Nanobody mutations against an ATP synthase subunit

The target is the ATP synthase F1 complex delta/epsilon subunit N-terminal domain-containing protein from Bacteria candidate phyla.

Target sequence: MAEQPRFKVKVFSPYQTFYKGTALSLSAQNATGPFDVLFNHGNFFTLISPGIVRVDTGYDTVEIEVTRGIMRVADNNVTLFANV

Starting nanobody, numbered sequentially along the chain: DVQLVESGGGLVQAGGSLRLSCAASGFTFSDYNTYWGRQAPGKGREWVSGINGGGTAKAYASSVKGRFTISRDNAKNTLYLQMNNLKPEDTALYYCVKADGTDTPVVLRPNEYDYWGQGTQVTVSS

Co-folded model of the target and the binder:
């Protein structure tokens, strides 16, 4: 069986790193509504709206409650700098 | 001295619910990530859930996601685990854990635990 491909994720604030590692998917929200990031997502930059950002690693689920943030998706990397 | 005292365990039928509590003392509770772990008979320690000091980041093992909810009350120095839809495989000694430092991840492997309590037994009958 082929394994699901993974991408790198870092979610952090000025005070701590909430998650750094790989993921199968990430879900979040912006001004247009909820969205998901998977492997090979196109280049993408967005402001993050208040709500829960979920990172699914396949064996863990990380939920980060954010008030706002800035997300960059490129080259199978997701970086989210967030206020919580 | 650091103290972590768990309570709320017991015997429950499958599908039932329990709420575990962990009273913390001897450190500035709100500065530290805290965790729930468990150990089933004859097995090693298993990380279950973690929560950051401010309560805004939470993580769950896939085996409990959607059924367990971690929370904390920093005014009461208390960590909680709400366990719903319990299954026989959830039977274990549950213990709360304090991280060694203030910049630890919300997922913490058992070999990185700093302090843990004596635990509270949860037994789920089929």
């Amino acid at each position: 069986m082929a394994e699901q491909p993974r991408f790198k994720v870092k979610v952090f604030s000025p005070y701590q790193t909430f998650y750094k590692g790989t993921a199968l998917s990430l879900s979040a929200q912006n001004a247009t509504g909820p969205f998901d990031v998977l492997f090979n997502h196109g280049n993408f930059f967005t402001l993050i709206s208040p709500g829960i950002v979920r990172v699914d690693t396949g064996y863990d689920t990380v939920e980060i409650e954010v008030t706002r943030g800035i997300m960059r998706v490129a080259d199978n990397n997701v970086t989210l700098f967030a206020n919580v | 001295d650091v103290q972590l005292v768990e309570s709320g365990g017991g015997l429950v039928q499958a599908g039932g619910s329990l709420r575990l509590s962990c009273a913390a003392s001897g450190f500035t509770f709100s500065d530290y990530n805290t965790y729930w772990g468990r150990q089933a008979p004859g097995k090693g320690r298993e990380w279950v859930s973690g929560i950051n000091g401010g309560g805004t980041a939470k993580a769950y093992a896939s085996s409990v996601k959607g059924r367990f909810t971690i929370s904390r009350d920093n005014a009461k120095n208390t960590l909680y685990l709400q366990m719903n839809n319990l299954k026989p495989e959830d039977t274990a000694l549950y213990y709360c854990v304090k991280a060694d430092g203030t910049d630890t991840p919300v997922v913490l492997r058992p070999n990185e635990y700093d302090y843990w309590g004596q635990g509270t037994q949860v037994t789920v009958s089929s």

Every structure and every effect on binding described here comes from computation rather than experiment.

1. Q: Is the nanobody a worse binder after Val106Tyr? A: Yes, it is predicted to bind worse, so the starting sequence remains the working design. Val106 in CDR3 only grazes the target's Phe18 and Val62, and with tyrosine the candidate cannot be placed reliably. The ring may need more room than this spot offers.

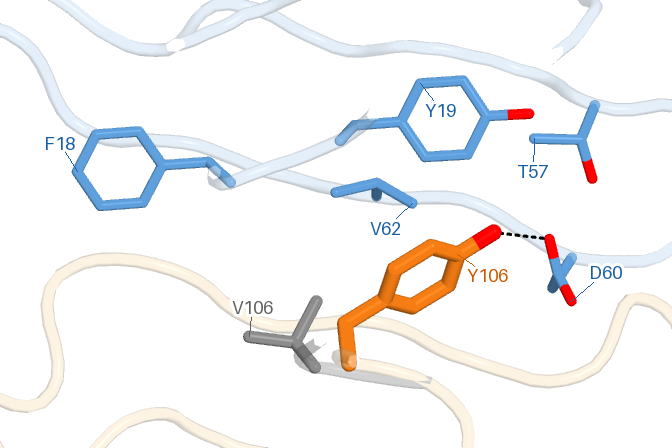
Val106Tyr near target Phe18, Tyr19 and Val62, with the old side chain gray, the new one orange and target residues blue. Throughout, dashed lines are the polar contacts of just the one model drawn; only those that persist from model to model count as bonds in the text.

2. Q: Any binding penalty from Ala59Asn? A: None is predicted, and no bonus either, so alanine stays. Both residues rest against the target's Val62 from CDR2, and asparagine adds a hydrogen bond to its Asp60. That bond may only repay the cost of taking polar groups out of water.

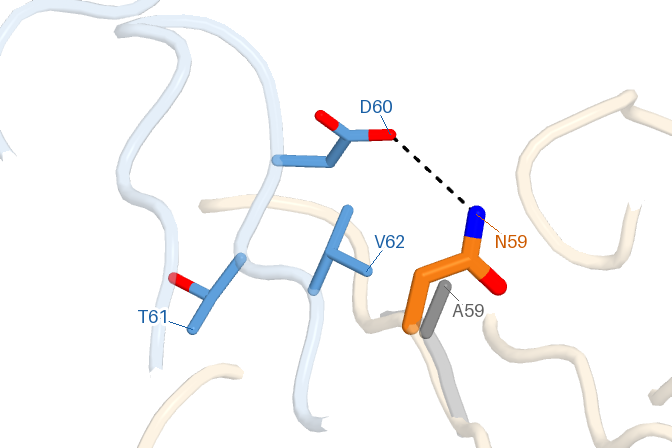
Ala59Asn beside target Asp60, Thr61 and Val62.

3. Q: Would a candidate with Thr56Arg, Ala57Val and Lys58Gly bind more weakly than the working design, or more strongly? A: More weakly, by prediction. In CDR2, Thr56 and Lys58 form backbone hydrogen bonds with the target's Glu65 and Glu63, while Ala57 lies against its Phe18 and Ile64. The candidate has no dependable binding position. Added bulk or a flexible glycine could disturb this strand pairing.

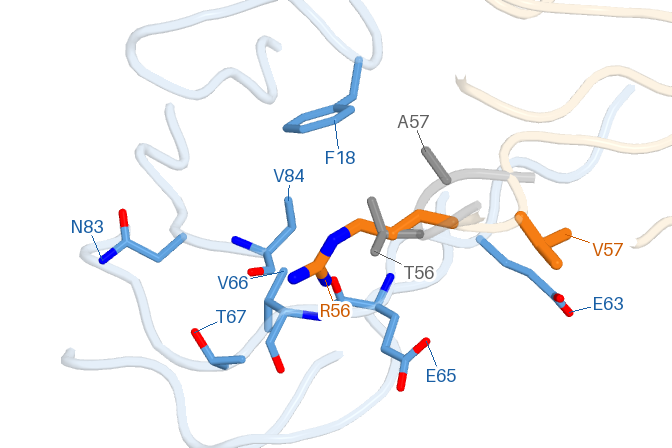
Thr56Arg and Ala57Val overlaid on the working design's pose, near target Phe18, Glu65 and Val84.

4. Q: Do Asn33Leu and Lys58Thr make a worse binder? A: Yes, a far worse one in the model. Asn33 in CDR1 merely brushes the target's Gln16, whereas Lys58 pairs with the backbone of its Glu63. The candidate's placement is uncertain. Closer involvement makes position 58 the likelier cause, though the two mutations are not separated.

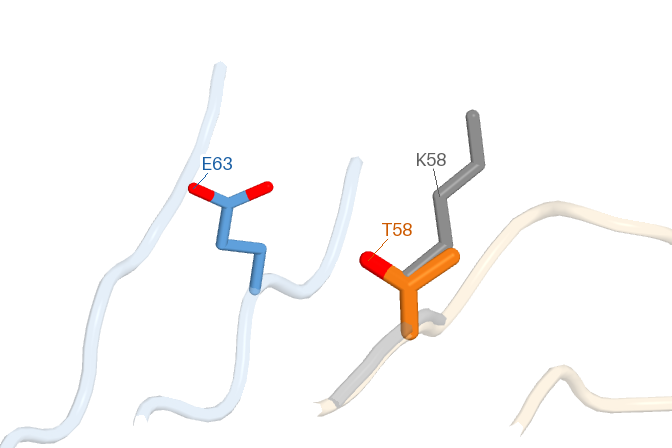
Lys58Thr overlaid on the working design's pose, beside target Glu63.

5. Q: Any binding penalty from Thr56Ala with Thr104Asn? A: None; the prediction is a bonus, and both enter the working design. Like threonine, Ala56 bonds to the backbone of the target's Glu65 and touches its Val84. Position 104 in CDR3 makes no lasting contact before or after, so the contacts leave the gain unexplained.

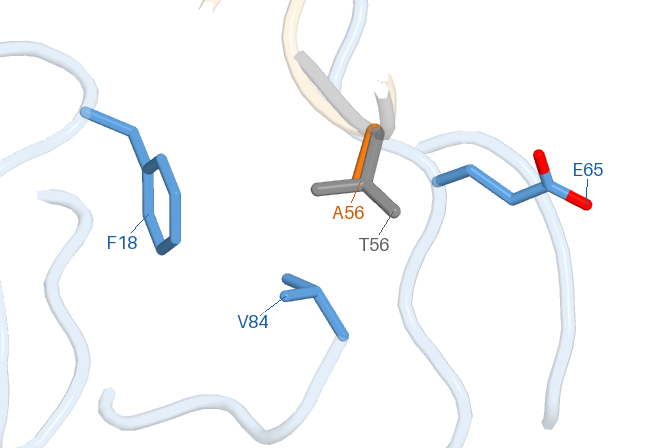
Thr56Ala among target Phe18, Glu65 and Val84.

6. Q: Would Lys58Ile weaken binding or strengthen it? A: It is expected to weaken it greatly. The backbone hydrogen bond to the target's Glu63 survives, so that contact cannot explain the drop. Lysine's positive charge may suit this acidic stretch of the target, which also carries Asp60 and Glu65.

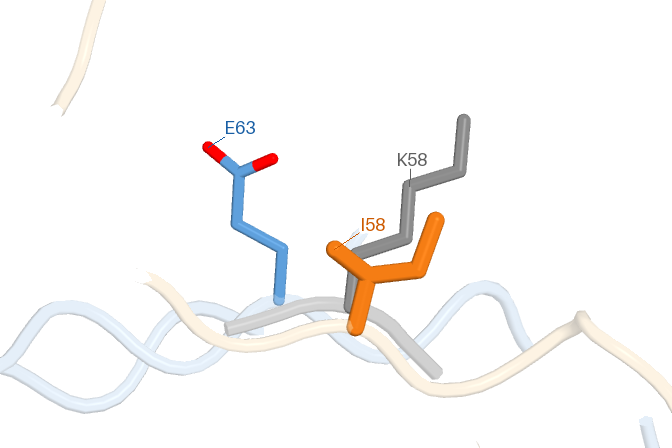
Lys58Ile next to target Glu63.

7. Q: Is binding worse after Asn52Asp and Arg109Ser? A: Yes, computed binding is worse. Position 52 in CDR2 trades a hydrogen bond to the target's Gln16 for contact with its Phe18, and position 109 in CDR3 loses a salt bridge to its Asp60. Framework Lys65 gains a hydrogen bond to target Thr61. Both mutations make the binder more negative, which may sit poorly with an acidic surface.

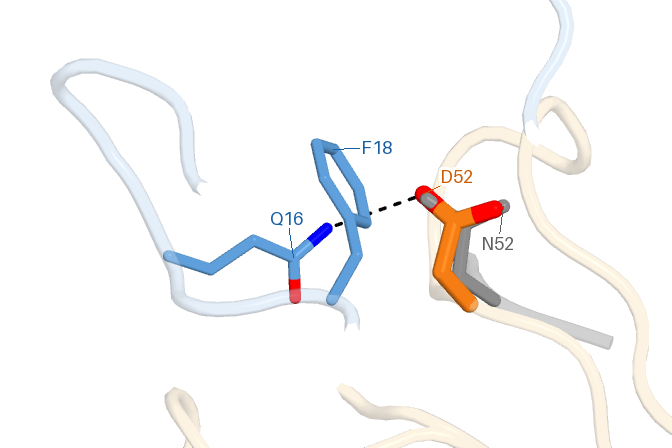
Asn52Asp beside target Gln16 and Phe18.

8. Q: Any penalty from Thr102Asn, Val107Pro and Arg109Lys in CDR3? A: None; modelled binding improves, and all three are carried forward. Asn102 gains a backbone hydrogen bond to the target's Gln16, and binder Asn104 now bonds to the backbones of target Thr17 and Lys20. Positions 107 and 109 let go of target Asp60, while binder Asn52 and Ser62 lose side-chain bonds to target Gln16 and Tyr59. The loop's new hold seems to outweigh these losses, though no single mutation can be credited.

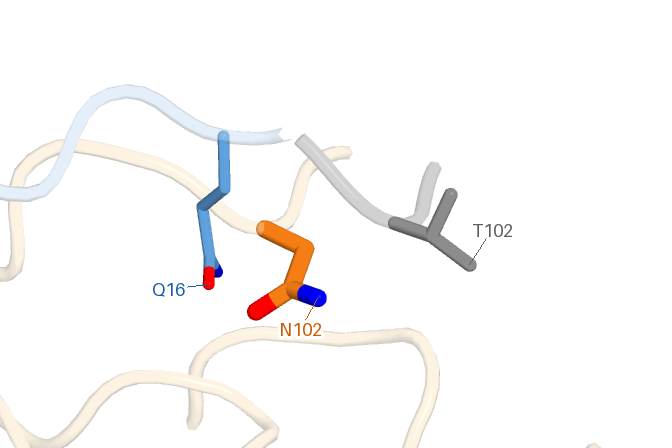
Thr102Asn next to target Gln16.

9. Q: Would the Ala56Leu and Asp103Tyr candidate bind more weakly or more strongly? A: More weakly, the model suggests. Leu56 keeps the backbone bond to the target's Glu65 but leans on that residue instead of Val84. Position 103 in CDR3 still just skims target Thr17, yet its neighbors Asn102 and Asn104 lose their backbone bonds to target Gln16 and Thr17. Either larger side chain could be shifting the loop.

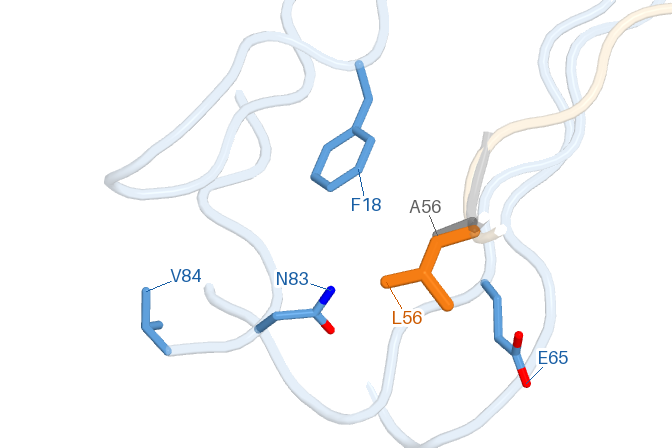
Ala56Leu among target Phe18, Glu65, Asn83 and Val84.

10. Q: Is the nanobody a worse binder after Ala57Asn? A: Yes, it is predicted to be far worse. Alanine's methyl group sits against the target's Phe18, and with asparagine no trustworthy complex emerges. A larger, polar side chain probably fits badly in this snug hydrophobic spot.

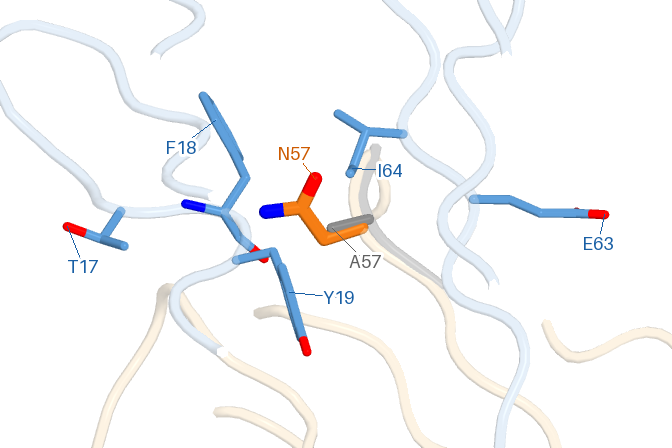
Ala57Asn overlaid on the working design's pose, near target Phe18 and Ile64.

11. Q: Any penalty from Asn52His, Ala56Pro and Asp103Glu? A: Yes, a penalty is predicted. His52 meets the target's Gln16 and Phe18 more fully, and Glu103 makes only glancing contact. Pro56 touches target Phe18, Glu65 and Val84 but loses the backbone bond to Glu65, plausibly because proline has no amide hydrogen. Binder Ala57 also leaves Phe18, and Asn102 and Asn104 lose their backbone bonds to target Gln16 and Thr17.

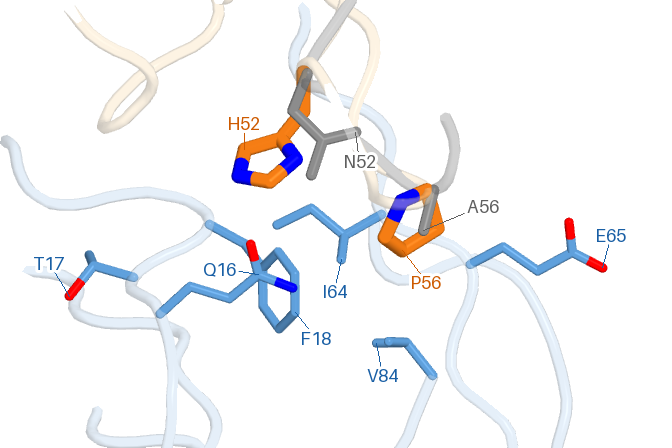
Ala56Pro and Asn52His with target Gln16, Phe18, Glu65 and Val84.

12. Q: Would Ala57Asn, Lys58Asn and Ala59Ser together weaken binding or strengthen it? A: They weaken it sharply in the model. The original residues line up along the target's Phe18, Glu63 and Val62, while the candidate finds no convincing fit. Ala57Asn is very damaging alone and could be sufficient here.

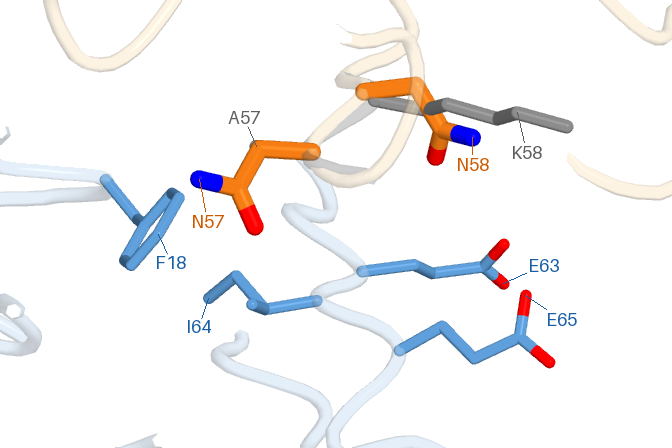
Ala57Asn and Lys58Asn overlaid on the working design's pose, near target Phe18, Glu63 and Ile64.

13. Q: Is binding worse after Ala57Arg, Ala59Glu and Asp103Thr? A: Yes, far worse by prediction. The two alanines contact the target's Phe18 and Val62, and Asp103 hardly reaches its Thr17. The candidate's contacts are uncertain, but long, charged side chains probably suit those hydrophobic residues poorly.

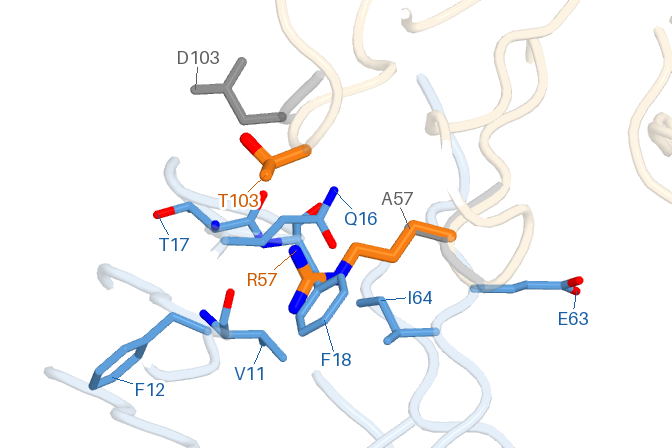
Asp103Thr and Ala57Arg overlaid on the working design's pose, near target Thr17, Phe18 and Ile64.

14. Q: Any penalty from Asn52Gly, Asn102Pro and Val106Asp? A: Yes, a large computed one. In the working design, Asn52 lightly touches the target's Gln16 and Phe18, Asn102 bonds through its backbone to Gln16, and Val106 rests on target Asp60. The candidate cannot be positioned with confidence. Aspartate could repel Asp60, and proline could disrupt the backbone bond.

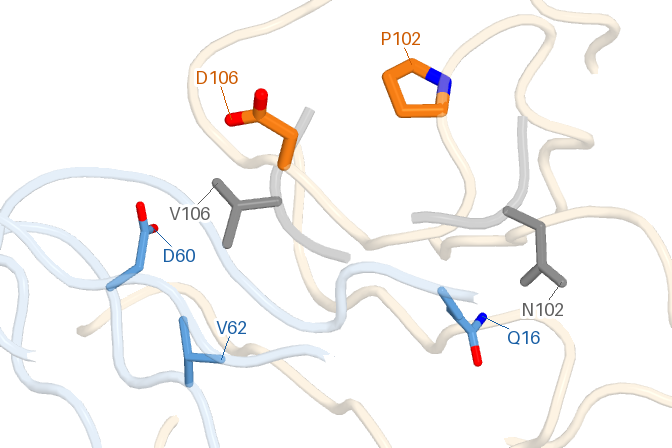
Val106Asp and Asn102Pro overlaid on the working design's pose, near target Gln16, Asp60 and Val62.

15. Q: Would the Ala57Leu and Lys58Ser candidate bind more weakly or more strongly? A: Much more weakly, the prediction says. The original pair contacts the target's Phe18 and Glu63, and the new pair yields no reliable arrangement. Leucine may be too large despite being hydrophobic, although losing Lys58 could also account for the result.

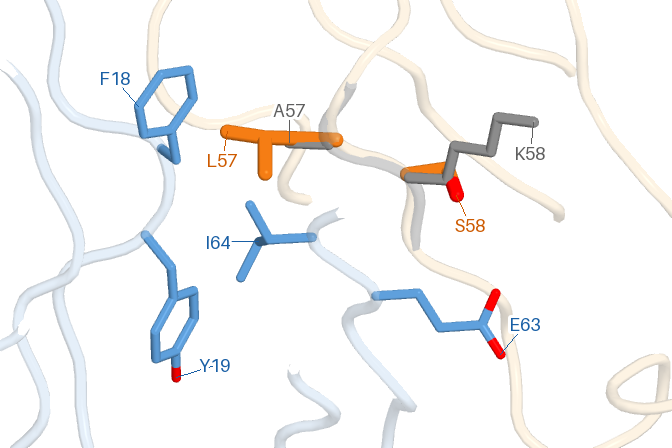
Ala57Leu and Lys58Ser overlaid on the working design's pose, near target Phe18, Glu63 and Ile64.

16. Q: Do Asn104Val and Asn111Ser in CDR3 make a worse binder? A: Yes, modelled binding is worse. Val104 lies against the target's Thr17, Phe18 and Tyr19 but lacks asparagine's hydrogen bonds to the Thr17 and Lys20 backbones. Binder Pro107 gains contact with target Asp60, and position 111 has no stable contact either way. The added packing apparently cannot replace the hydrogen bonds.

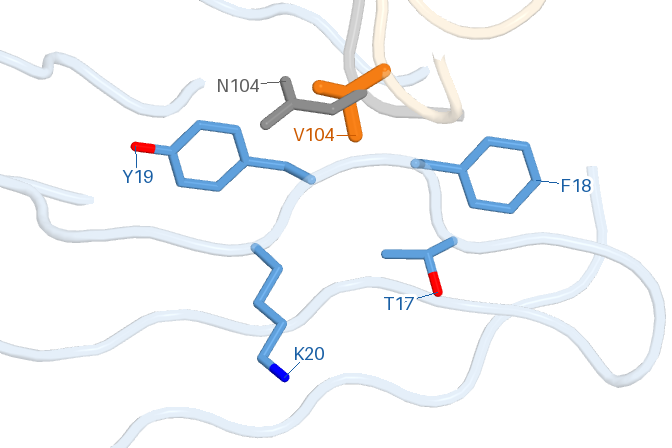
Asn104Val beside target Thr17, Phe18, Tyr19 and Lys20.

17. Q: Any binding penalty from Pro105Val? A: None; a large bonus is predicted, and the mutation is kept. Pro105 in CDR3 only grazes the target's Phe18 and Val62, whereas Val105 forms a backbone hydrogen bond with Phe18. Binder Asn52 also regains its bond to target Gln16. Valine supplies the amide hydrogen that proline lacks and favors an extended backbone, which probably helps the loop pair with the target's strand.

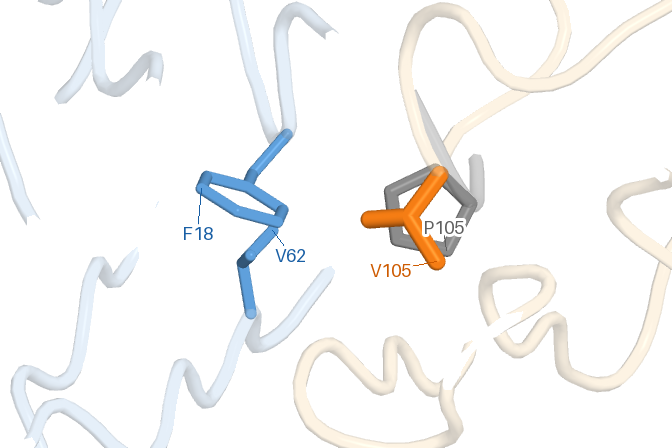
Pro105Val beside target Phe18 and Val62.

The best design overall carries Thr56Ala, Thr102Asn, Thr104Asn, Pro105Val, Val107Pro and Arg109Lys. It is predicted to bind far better than the starting nanobody, and its interface is modelled with confidence.

Final sequence: DVQLVESGGGLVQAGGSLRLSCAASGFTFSDYNTYWGRQAPGKGREWVSGINGGGAAKAYASSVKGRFTISRDNAKNTLYLQMNNLKPEDTALYYCVKADGNDNVVPLKPNEYDYWGQGTQVTVSS

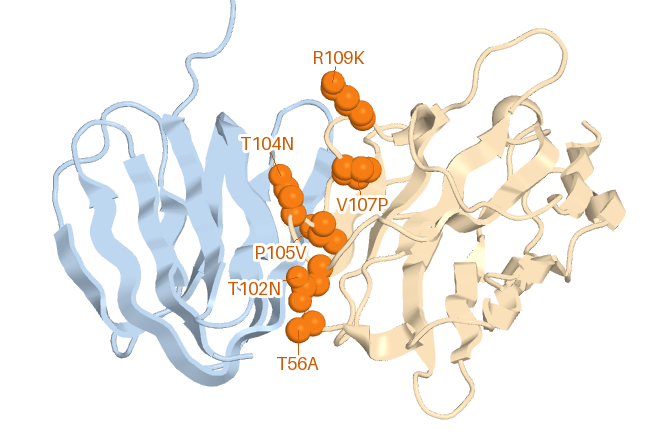
The whole final complex, with the target pale blue, the binder pale orange and side chains that differ from the start as orange spheres.

The predictions favor a binder that pairs its backbone with two stretches of this target. Binder positions 56, 58, 60 and 62 bond to target Glu65, Glu63, Thr61 and Tyr59, while CDR3 positions 102, 104 and 105 bond to target Gln16, Thr17 and Phe18. Framework Trp47 and Lys65 add contact with target Asp60 and Thr61.

In the binder, single mutations give the clearest support to a small alanine at 57, lysine at 58 and a residue able to donate a backbone hydrogen bond, such as valine, at 105. Position 59 accepts alanine or asparagine, and valine is preferred to tyrosine at 106. Combined mutations suggest a small residue at 56 and asparagines at 102 and 104, while the salt bridge from 109 appears dispensable. The predictions disfavor bulk or polarity at 57 and replacing Lys58, and, less certainly, added negative charge near target Asp60 and proline where the backbone needs to pair.